Mutating a nanobody against a plasmid maintenance system killer protein

The target is the plasmid maintenance system killer protein from Bacilli, or possibly one domain of it.

Target sequence: MKIYSTTKLLKILRSKELMNKRFGSKRGTLIQRRITEFKAADTLEDIKHLPPQRLHKLTGNRANEFAVNVNENYRIVFYALDVNDEITVNKHKAVSVYIKEVVDYHEA

Starting nanobody, numbered sequentially along the chain: QVQLQESGGGLVQAGGSLRLSCATSTHISSLKLVAWFRQAPGKEREFVAVLLTNLNITDYANSVKNRFTISRDNAKNTVYLQMNSLKPEDTAVYYCAASYRYNYYTDGNNFENWGQGTQVTVSS

Folding the sequences together gives this model.
């Protein structure tokens, strides 16, 4: 899948040095693993709802957003996008992601 | 192909404010990105601000953050750039750009739809 984000976050996600500086070496390695899994997937349906990824749709005012776990404390929150760059909640139709944030569960 | 027309440029004193407008020939929701770029004489064109129309996300160059605000009026098919606390280094031609697809929006080469530009001059 193709990965989009804001300029700042995208620069961090593309650089091992910036990833380690922002998140630490251990957490940065896990984030990079999730990014690699997204790149390798054809659709969001290829991302597991089971550990370690625990793909899930958010609820309430965030009902158009998905998350995957990085570890016990951190997650990647994103929009799933179809072939027309439109937001979808259908994992089967999701062919790209817009990464909104990488956050501690206690900061969300 | 969307047509873009900028307006609202002019001469303003340092510390002053201007609001630029970018009128679009289509509904703003048909566009994924609407961005502002600027070019000062003898310098390269640089990114200023972007609106991700369907995600309601904005992003700014560090040099304008907290001074400039991008916004829209869907009924008028218009995107605005409110420029506050203007400095002489903000003097440039300001361009509106748009894309139907997400891209790396700080690179102006990723945009195929451009306005003609509007001159902003900030005097000291």
């Amino acid at each position: 899948m193709k990965i989009y984000s804001t300029t700042k976050l995208l620069k961090i996600l593309r650089s091992k040095e910036l990833m380690n500086k922002r998140f630490g070496s251990k957490r940065g390695t896990l984030i990079q693993r999730r990014i690699t899994e997204f790149k390798a997937a054809d659709t969001l349906e290829d991302i597991k709802h089971l550990p370690p990824q625990r793909l899930h749709k958010l609820t309430g005012n965030r009902a158009n957003e998905f998350a995957v776990n990085v570890n016990e404390n951190y997650r990647i929150v994103f929009y799933a996008l179809d072939v027309n760059d439109e937001i979808t909640v259908n994992k089967h139709k999701a062919v790209s992601v817009y990464i909104k944030e990488v956050v501690d569960y206690h900061e969300a | 192909q969307v047509q873009l027309q900028e307006s609202g440029g002019g001469l303003v004193q340092a510390g002053g404010s201007l609001r630029l407008s970018c009128a679009t020939s289509t509904h703003i929701s048909s566009l994924k990105l609407v961005a502002w770029f600027r070019q000062a004489p003898g310098k390269e064109r640089e990114f200023v601000a972007v609106l991700l129309t369907n995600l309601n996300i904005t992003d700014y160059a560090n040099s304008v953050k907290n001074r400039f605000t991008i916004s829209r009026d869907n009924a008028k098919n218009t995107v605005y750039l409110q420029m506050n606390s203007l400095k002489p280094e903000d003097t440039a031609v300001y361009y509106c750009a748009a894309s139907y697809r997400y891209n790396y929006y700080t690179d102006g080469n990723n945009f195929e739809n451009w306005g003609q530009g509007t001159q902003v001059t900030v005097s000291s």

Every structure and binding outcome here comes from computation, and nothing has been measured.

The first candidate combines N54→Y in CDR2 with Y102→R in CDR3. Probably, the pair leaves the binder holding the target far less tightly. In the starting design, N54 only grazes target E86 and I87, whereas Y102 lies against target Y4, L81 and D85 and hydrogen-bonds to D85 through its own backbone. The mutant has no reliable pose. A charged arginine may be a poor fit beside the ring and leucine of the target, but the bulky new tyrosine could also be responsible. The starting design remains the incumbent, the best so far.

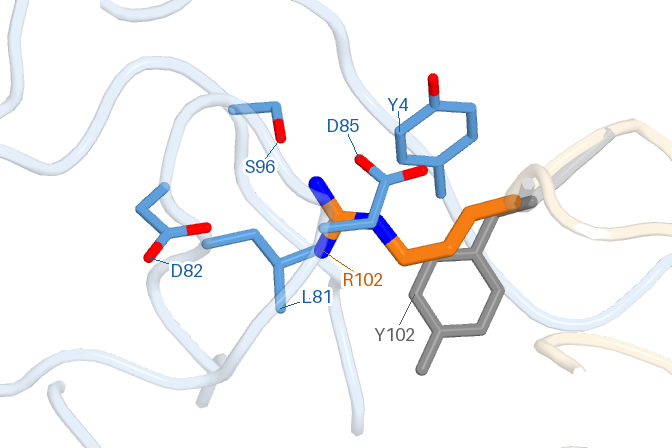
Y102→R laid onto the earlier pose near target Y4, L81 and D85, with the old side chain gray, the new one orange and target residues blue. Here and below, any dashes link polar atoms that lie close in one sampled model; the discussion ignores those that don't recur across predictions.

Next comes N54→Q alone. This binder is predicted to stick to the target better than the incumbent. Glutamine keeps the amide and adds a methylene, and its light contact shifts from target E86 and I87 to D85 and E86. A longer amide might suit this acidic loop, though such faint contacts do not explain the gain. Q54 is carried forward.

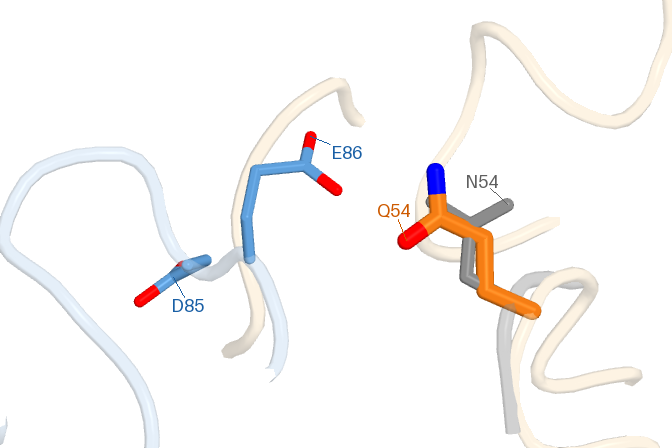
N54→Q beside target D85 and E86.

Under Y102→I, the predicted affinity moves upward. Isoleucine keeps the contacts with target Y4 and D85 and the backbone hydrogen bond to D85, but falls short of L81. Elsewhere, binder Q54 gains a hydrogen bond to target E86, and binder D59 and Y105 settle against target T6 and T7 respectively. Binder R101 stops packing against target D85, and binder Y104 loses hold of target R14. A compact hydrophobic side chain may let the whole interface seat itself better. This candidate becomes the incumbent.

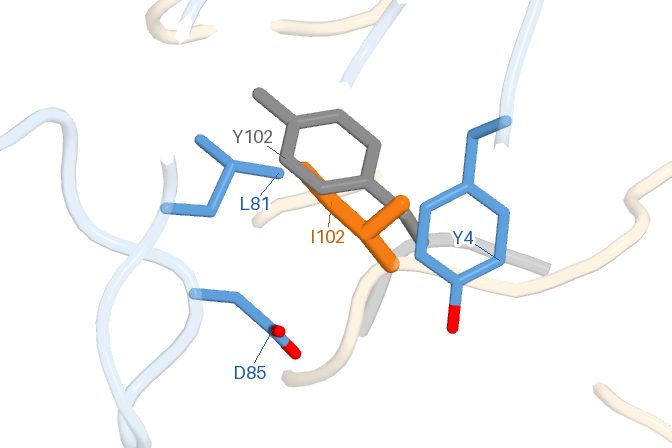
Y102→I with target Y4, L81 and D85.

Under L52→V in CDR2 together with R101→D in CDR3, modelled binding is worse. Valine touches target Y98 just as leucine does. Position 101 changes more: arginine forms a salt bridge with target D85 and a hydrogen bond to the backbone of V83, while aspartate loses both and brings a negative charge close to D85. Repulsion is the likelier cause, although the mutations are not separated. Neither is kept.

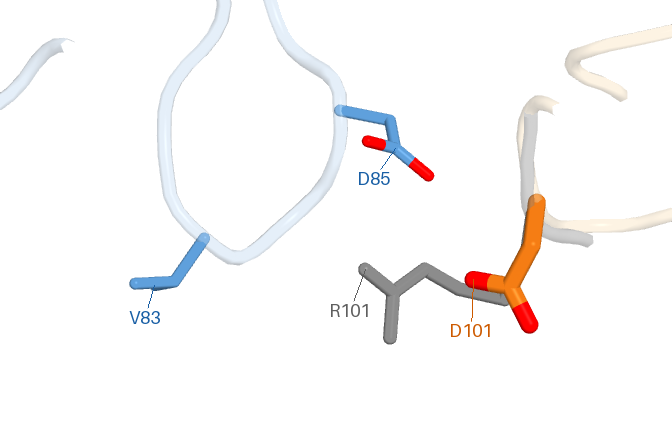
R101→D near target V83 and D85.

For this binder, I102→D is predicted to hinder binding severely. Isoleucine offers a nonpolar surface to target Y4 and rests against D85, and with aspartate no dependable complex emerges. A carboxylate here would presumably have to shed water next to an aromatic ring and another acid, with little in return. I102 stays.

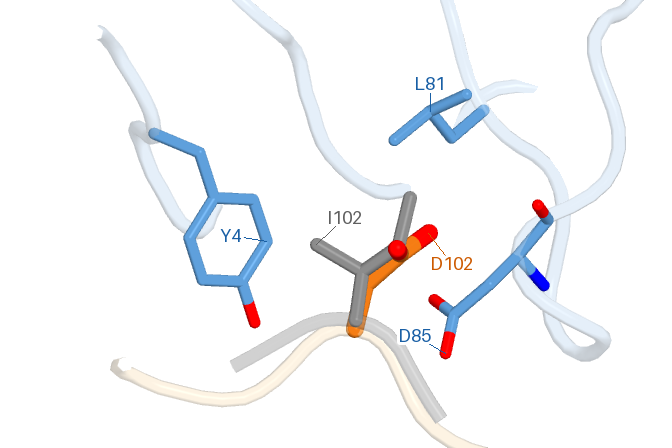
I102→D placed on the earlier pose, with target Y4, L81 and D85.

If N56→D is engineered into CDR2, the target is expected to find the binder an essentially unchanged partner. Neither side chain makes lasting contact with the target, which probably explains why the added charge matters so little. The incumbent keeps N56.

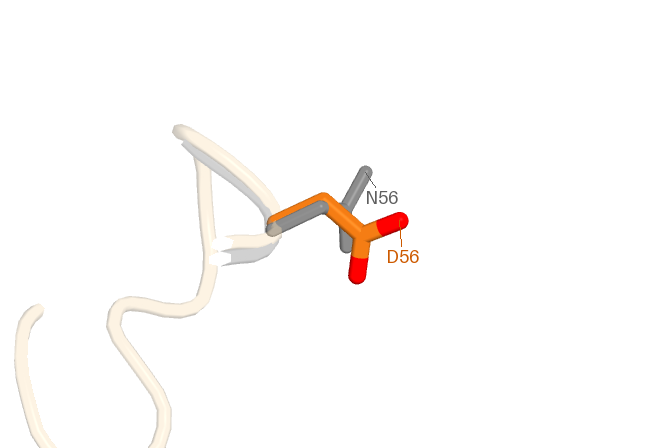
N56→D, with no target residue near enough to draw.

The next candidate pairs D59→Q in CDR2 with Y105→P in CDR3. Probably, it binds the target much less tightly. In the incumbent, D59 sits against target T6 and hydrogen-bonds to both the backbone and the side chain of T7, while binder Y105 also leans on T7. The mutant cannot be placed with confidence. Glutamine changes the reach and charge of a hydrogen-bond acceptor, and proline removes a ring and constrains the loop, so either could upset this shared site. Both are dropped.

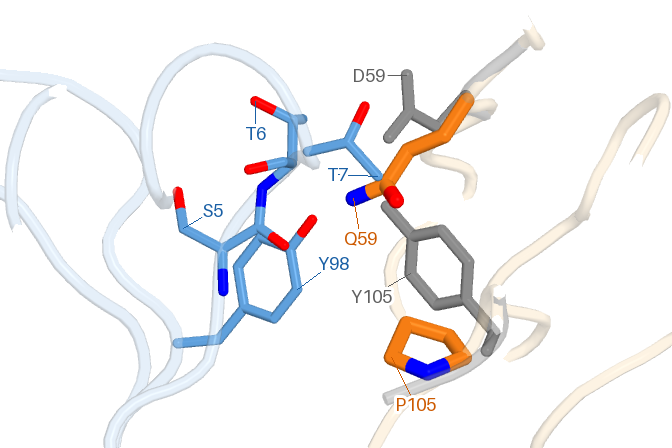
D59→Q and Y105→P overlaid on the earlier pose, near target S5, T6, T7 and Y98.

The binder bearing D59→Q with the reversion Q54→N is predicted to stick worse than the incumbent. Q59 still touches target T6, but the hydrogen bonds to T7 are gone, and binder Y105 also slips off T7. N54 trades the hydrogen bond to target E86 for one to the backbone of D85, and binder K32 gains packing against E86. Losing the grip on T7 is a plausible cost, but the reversion undoes an earlier gain and may share the blame. The incumbent stands.

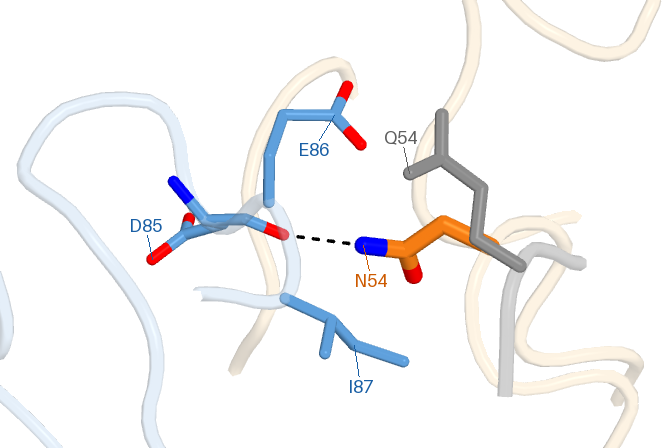
Q54→N beside target D85, E86 and I87.

Under L52→P in CDR2 and T106→S in CDR3, the computed affinity rises. Locally, both give up contact: proline loses the leucine's hold on target Y98, and serine only brushes T7, where threonine sits snugly. Binder Q54 also loses its hydrogen bond to target E86. The gains lie elsewhere. Framework residue F47 now meets target T7, the backbone of binder N56 hydrogen-bonds to target Y79, and binder I57 reaches target K100. Proline may reshape CDR2, or the smaller serine may make room for F47, and we cannot credit either alone. Both pass into the new incumbent.

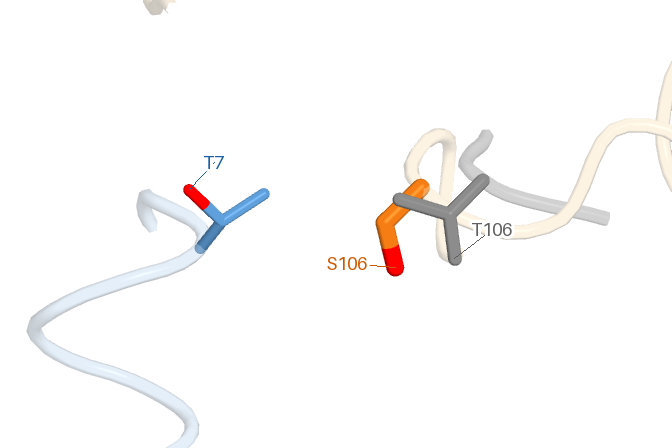
T106→S next to target T7.

Under K32→Y in CDR1, predicted binding is far worse. The lysine lies along target D85 and forms a salt bridge with E86, and the tyrosine variant has no trustworthy pose. A stiff, neutral ring seems unable to replace a flexible, positively charged chain at this acidic loop. K32 is retained.

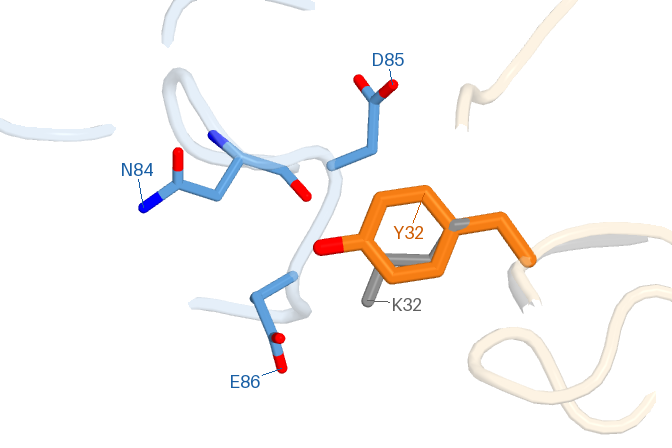
K32→Y laid onto the earlier pose, beside target N84, D85 and E86.

For this binder, R101→H is roughly binding-neutral in the model. The salt bridge from arginine to target D85 gives way to a glancing contact from histidine, which is shorter and mostly uncharged. That bridge therefore appears dispensable. The earlier loss with aspartate at this position may reflect repulsion more than the missing bridge. The incumbent keeps R101.

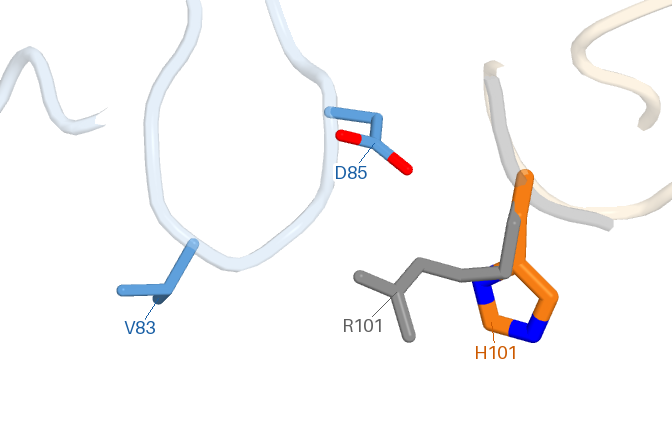
R101→H near target V83 and D85.

If Y105→F is introduced, the target is predicted to find the binder a much looser partner. In the incumbent, the tyrosine hydrogen-bonds to the backbone of target S5 and to Y98, while its ring contacts T7 and Y98. Phenylalanine lacks the hydroxyl and loses those bonds. Its ring stays by Y98 but shifts from T7 to T6. Binder F47 also leaves target T7, and a new contact between binder I57 and target Y79 does not make up the loss. The hydroxyl seems to fix the ring in place and so organize its neighbors. Y105 stays.

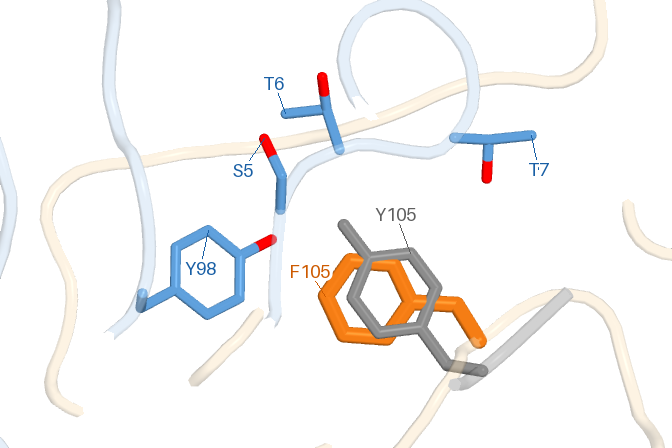
Y105→F among target S5, T6, T7 and Y98.

Probably, I102→T leaves the binder attached far less tightly. In the present incumbent, isoleucine contacts target L81 as well as Y4 and D85, and keeps its backbone hydrogen bond to D85. With threonine, the prediction finds no convincing pose. Both side chains branch at the beta carbon, so branching is evidently not enough, and the site appears to need more nonpolar bulk. The mutation is discarded.

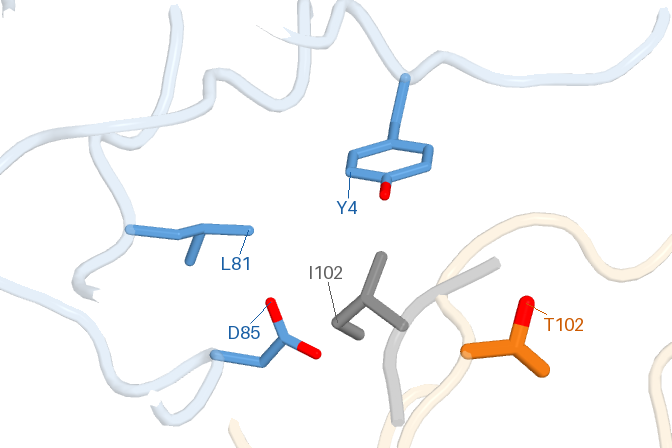
I102→T placed on the earlier pose, with target Y4, L81 and D85.

The binder bearing D59→N and I102→V is expected to stick far worse than the incumbent. Both mutations look conservative, yet the mutant has no well-defined complex. Asparagine replaces an acceptor oxygen with a donor group where D59 hydrogen-bonds to target T7. Valine removes a carbon from the side chain that contacts target Y4, L81 and D85. Either could be costly, and neither is carried forward.

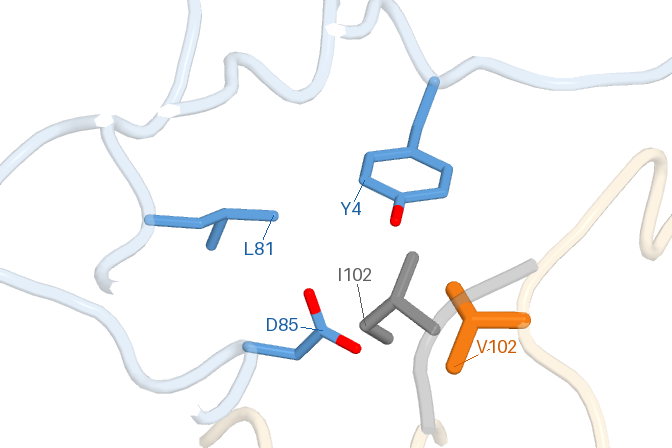
I102→V with target Y4, L81 and D85.

Under I57→V in CDR2, the predicted affinity hardly moves. Valine preserves the isoleucine's contacts with target Y98 and K100, so the extra carbon seems to add little here. The incumbent keeps I57.

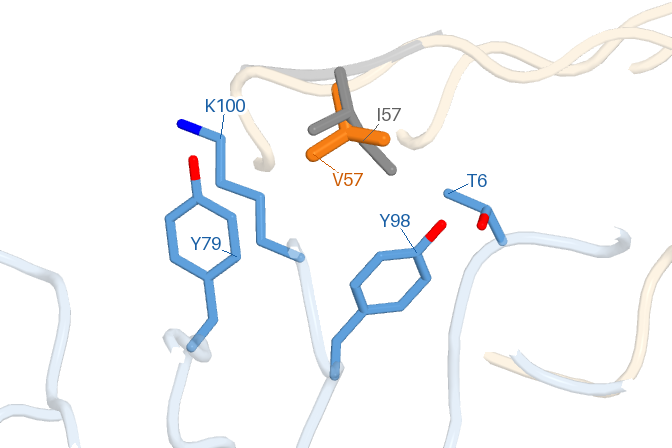
I57→V near target T6, Y79, Y98 and K100.

Under E112→K in CDR3, modelled binding is essentially unaffected. Neither glutamate nor lysine has a steady partner on the target, which is probably why a full charge reversal is tolerated. Binder Y104 picks up a contact with target K2, with no evident benefit. The incumbent is unchanged.

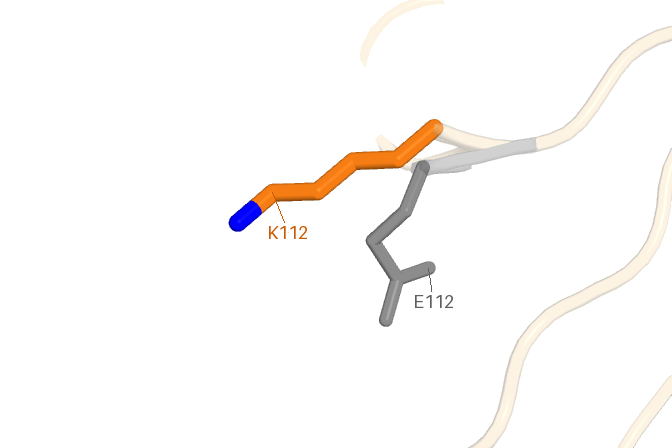
E112→K, with no target residue close enough to be shown.

For this binder, K32→T combined with R101→D is predicted to hinder binding greatly. The incumbent forms salt bridges from K32 to target E86 and from R101 to target D85, and the mutant lacks a credible pose. Removing both positive charges and adding a negative one probably sets the binder against the acidic loop, though we cannot divide the loss between the mutations. Both are rejected.

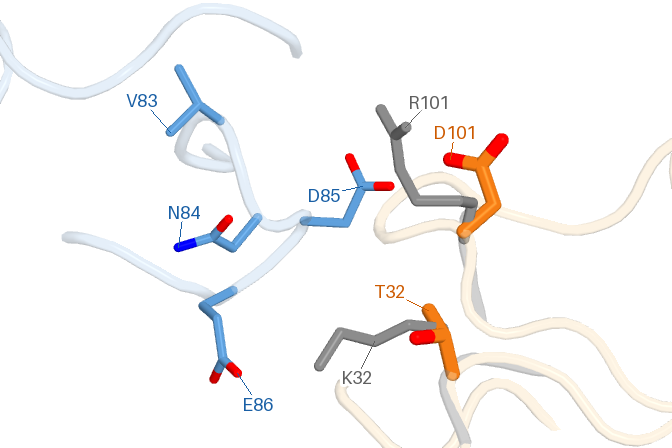
K32→T and R101→D overlaid on the earlier pose, beside target V83, N84, D85 and E86.

If K32→G is made on its own, the target is expected to find the binder a far looser partner. Glycine has no side chain to lie along target D85 or pair with E86, and again no reliable pose appears. Since both a large ring and the smallest residue fare badly here, the likely problem is the loss of lysine's charge and reach, more than crowding. K32 stays.

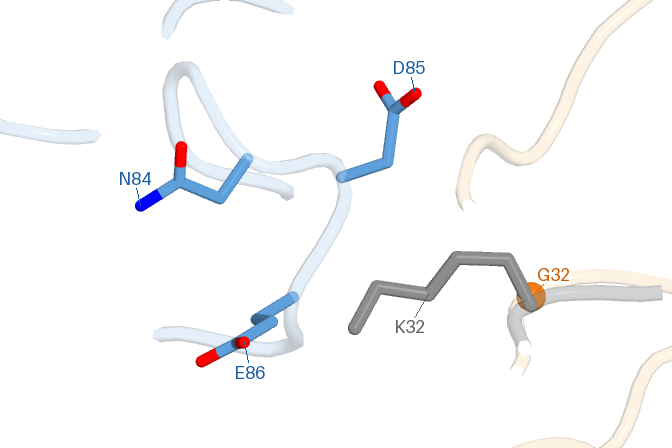
K32→G next to target N84, D85 and E86.

Another candidate joins I102→H with Y104→F in CDR3. Probably, it binds much less tightly. Histidine keeps the contacts with target Y4, L81 and D85 and the backbone hydrogen bond, and even adds a bond to the backbone of D85. Phenylalanine still touches target L10, but loses the tyrosine's hydrogen bond to the backbone of I3 and its contact with Y4. Binder Y105 also comes away from target T7. The lost hydroxyl is a natural suspect, but a polar histidine at a largely nonpolar site could cost as much. The incumbent stands.

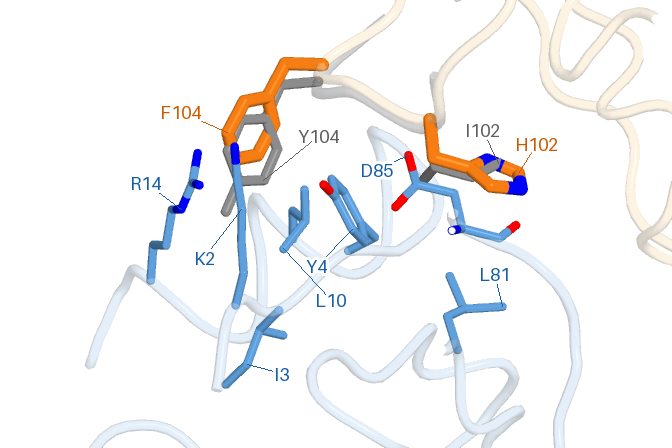
I102→H and Y104→F with target I3, Y4, L10, L81 and D85.

The best design overall carries L52→P, N54→Q, Y102→I and T106→S. It is predicted to bind far better than the starting nanobody, and its interface is modelled with confidence.

Final sequence: QVQLQESGGGLVQAGGSLRLSCATSTHISSLKLVAWFRQAPGKEREFVAVLPTQLNITDYANSVKNRFTISRDNAKNTVYLQMNSLKPEDTAVYYCAASYRINYYSDGNNFENWGQGTQVTVSS

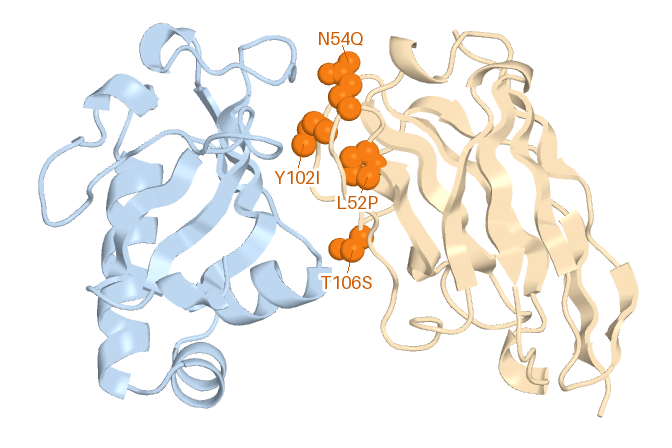
The whole final complex, with the target pale blue, the binder pale orange and the side chains that differ from the start as orange spheres.

At the target's acidic loop, the predictions favor lysine at binder position 32, paired with E86, and disfavor tyrosine or glycine there. Binder position 101 accepts arginine or histidine, while both candidates with aspartate there lose ground. Nearby, glutamine does better than asparagine at binder position 54. Against target Y4, L81 and D85, binder position 102 is best served by a substantial hydrophobic side chain. Isoleucine beats tyrosine, and small polar or acidic residues should be avoided.

Along the target's N-terminal stretch, the predictions favor side chains that form hydrogen bonds as well as pack. Binder Y105 needs its hydroxyl for target S5 and Y98. Binder Y104, bonded to the backbone of target I3, and binder D59, bonded to target T7, also look worth keeping, though each is only ever changed alongside another mutation.

The modelled interface is completed by hydrophobic contacts from binder F47 to target T7, from binder L55 to target Y79, I87 and Y98, and from isoleucine or valine at binder position 57 to target Y98 and K100. Binder P52 and S106 are favored as a pair, while the charge changes tried at binder positions 56 and 112 bring no predicted benefit.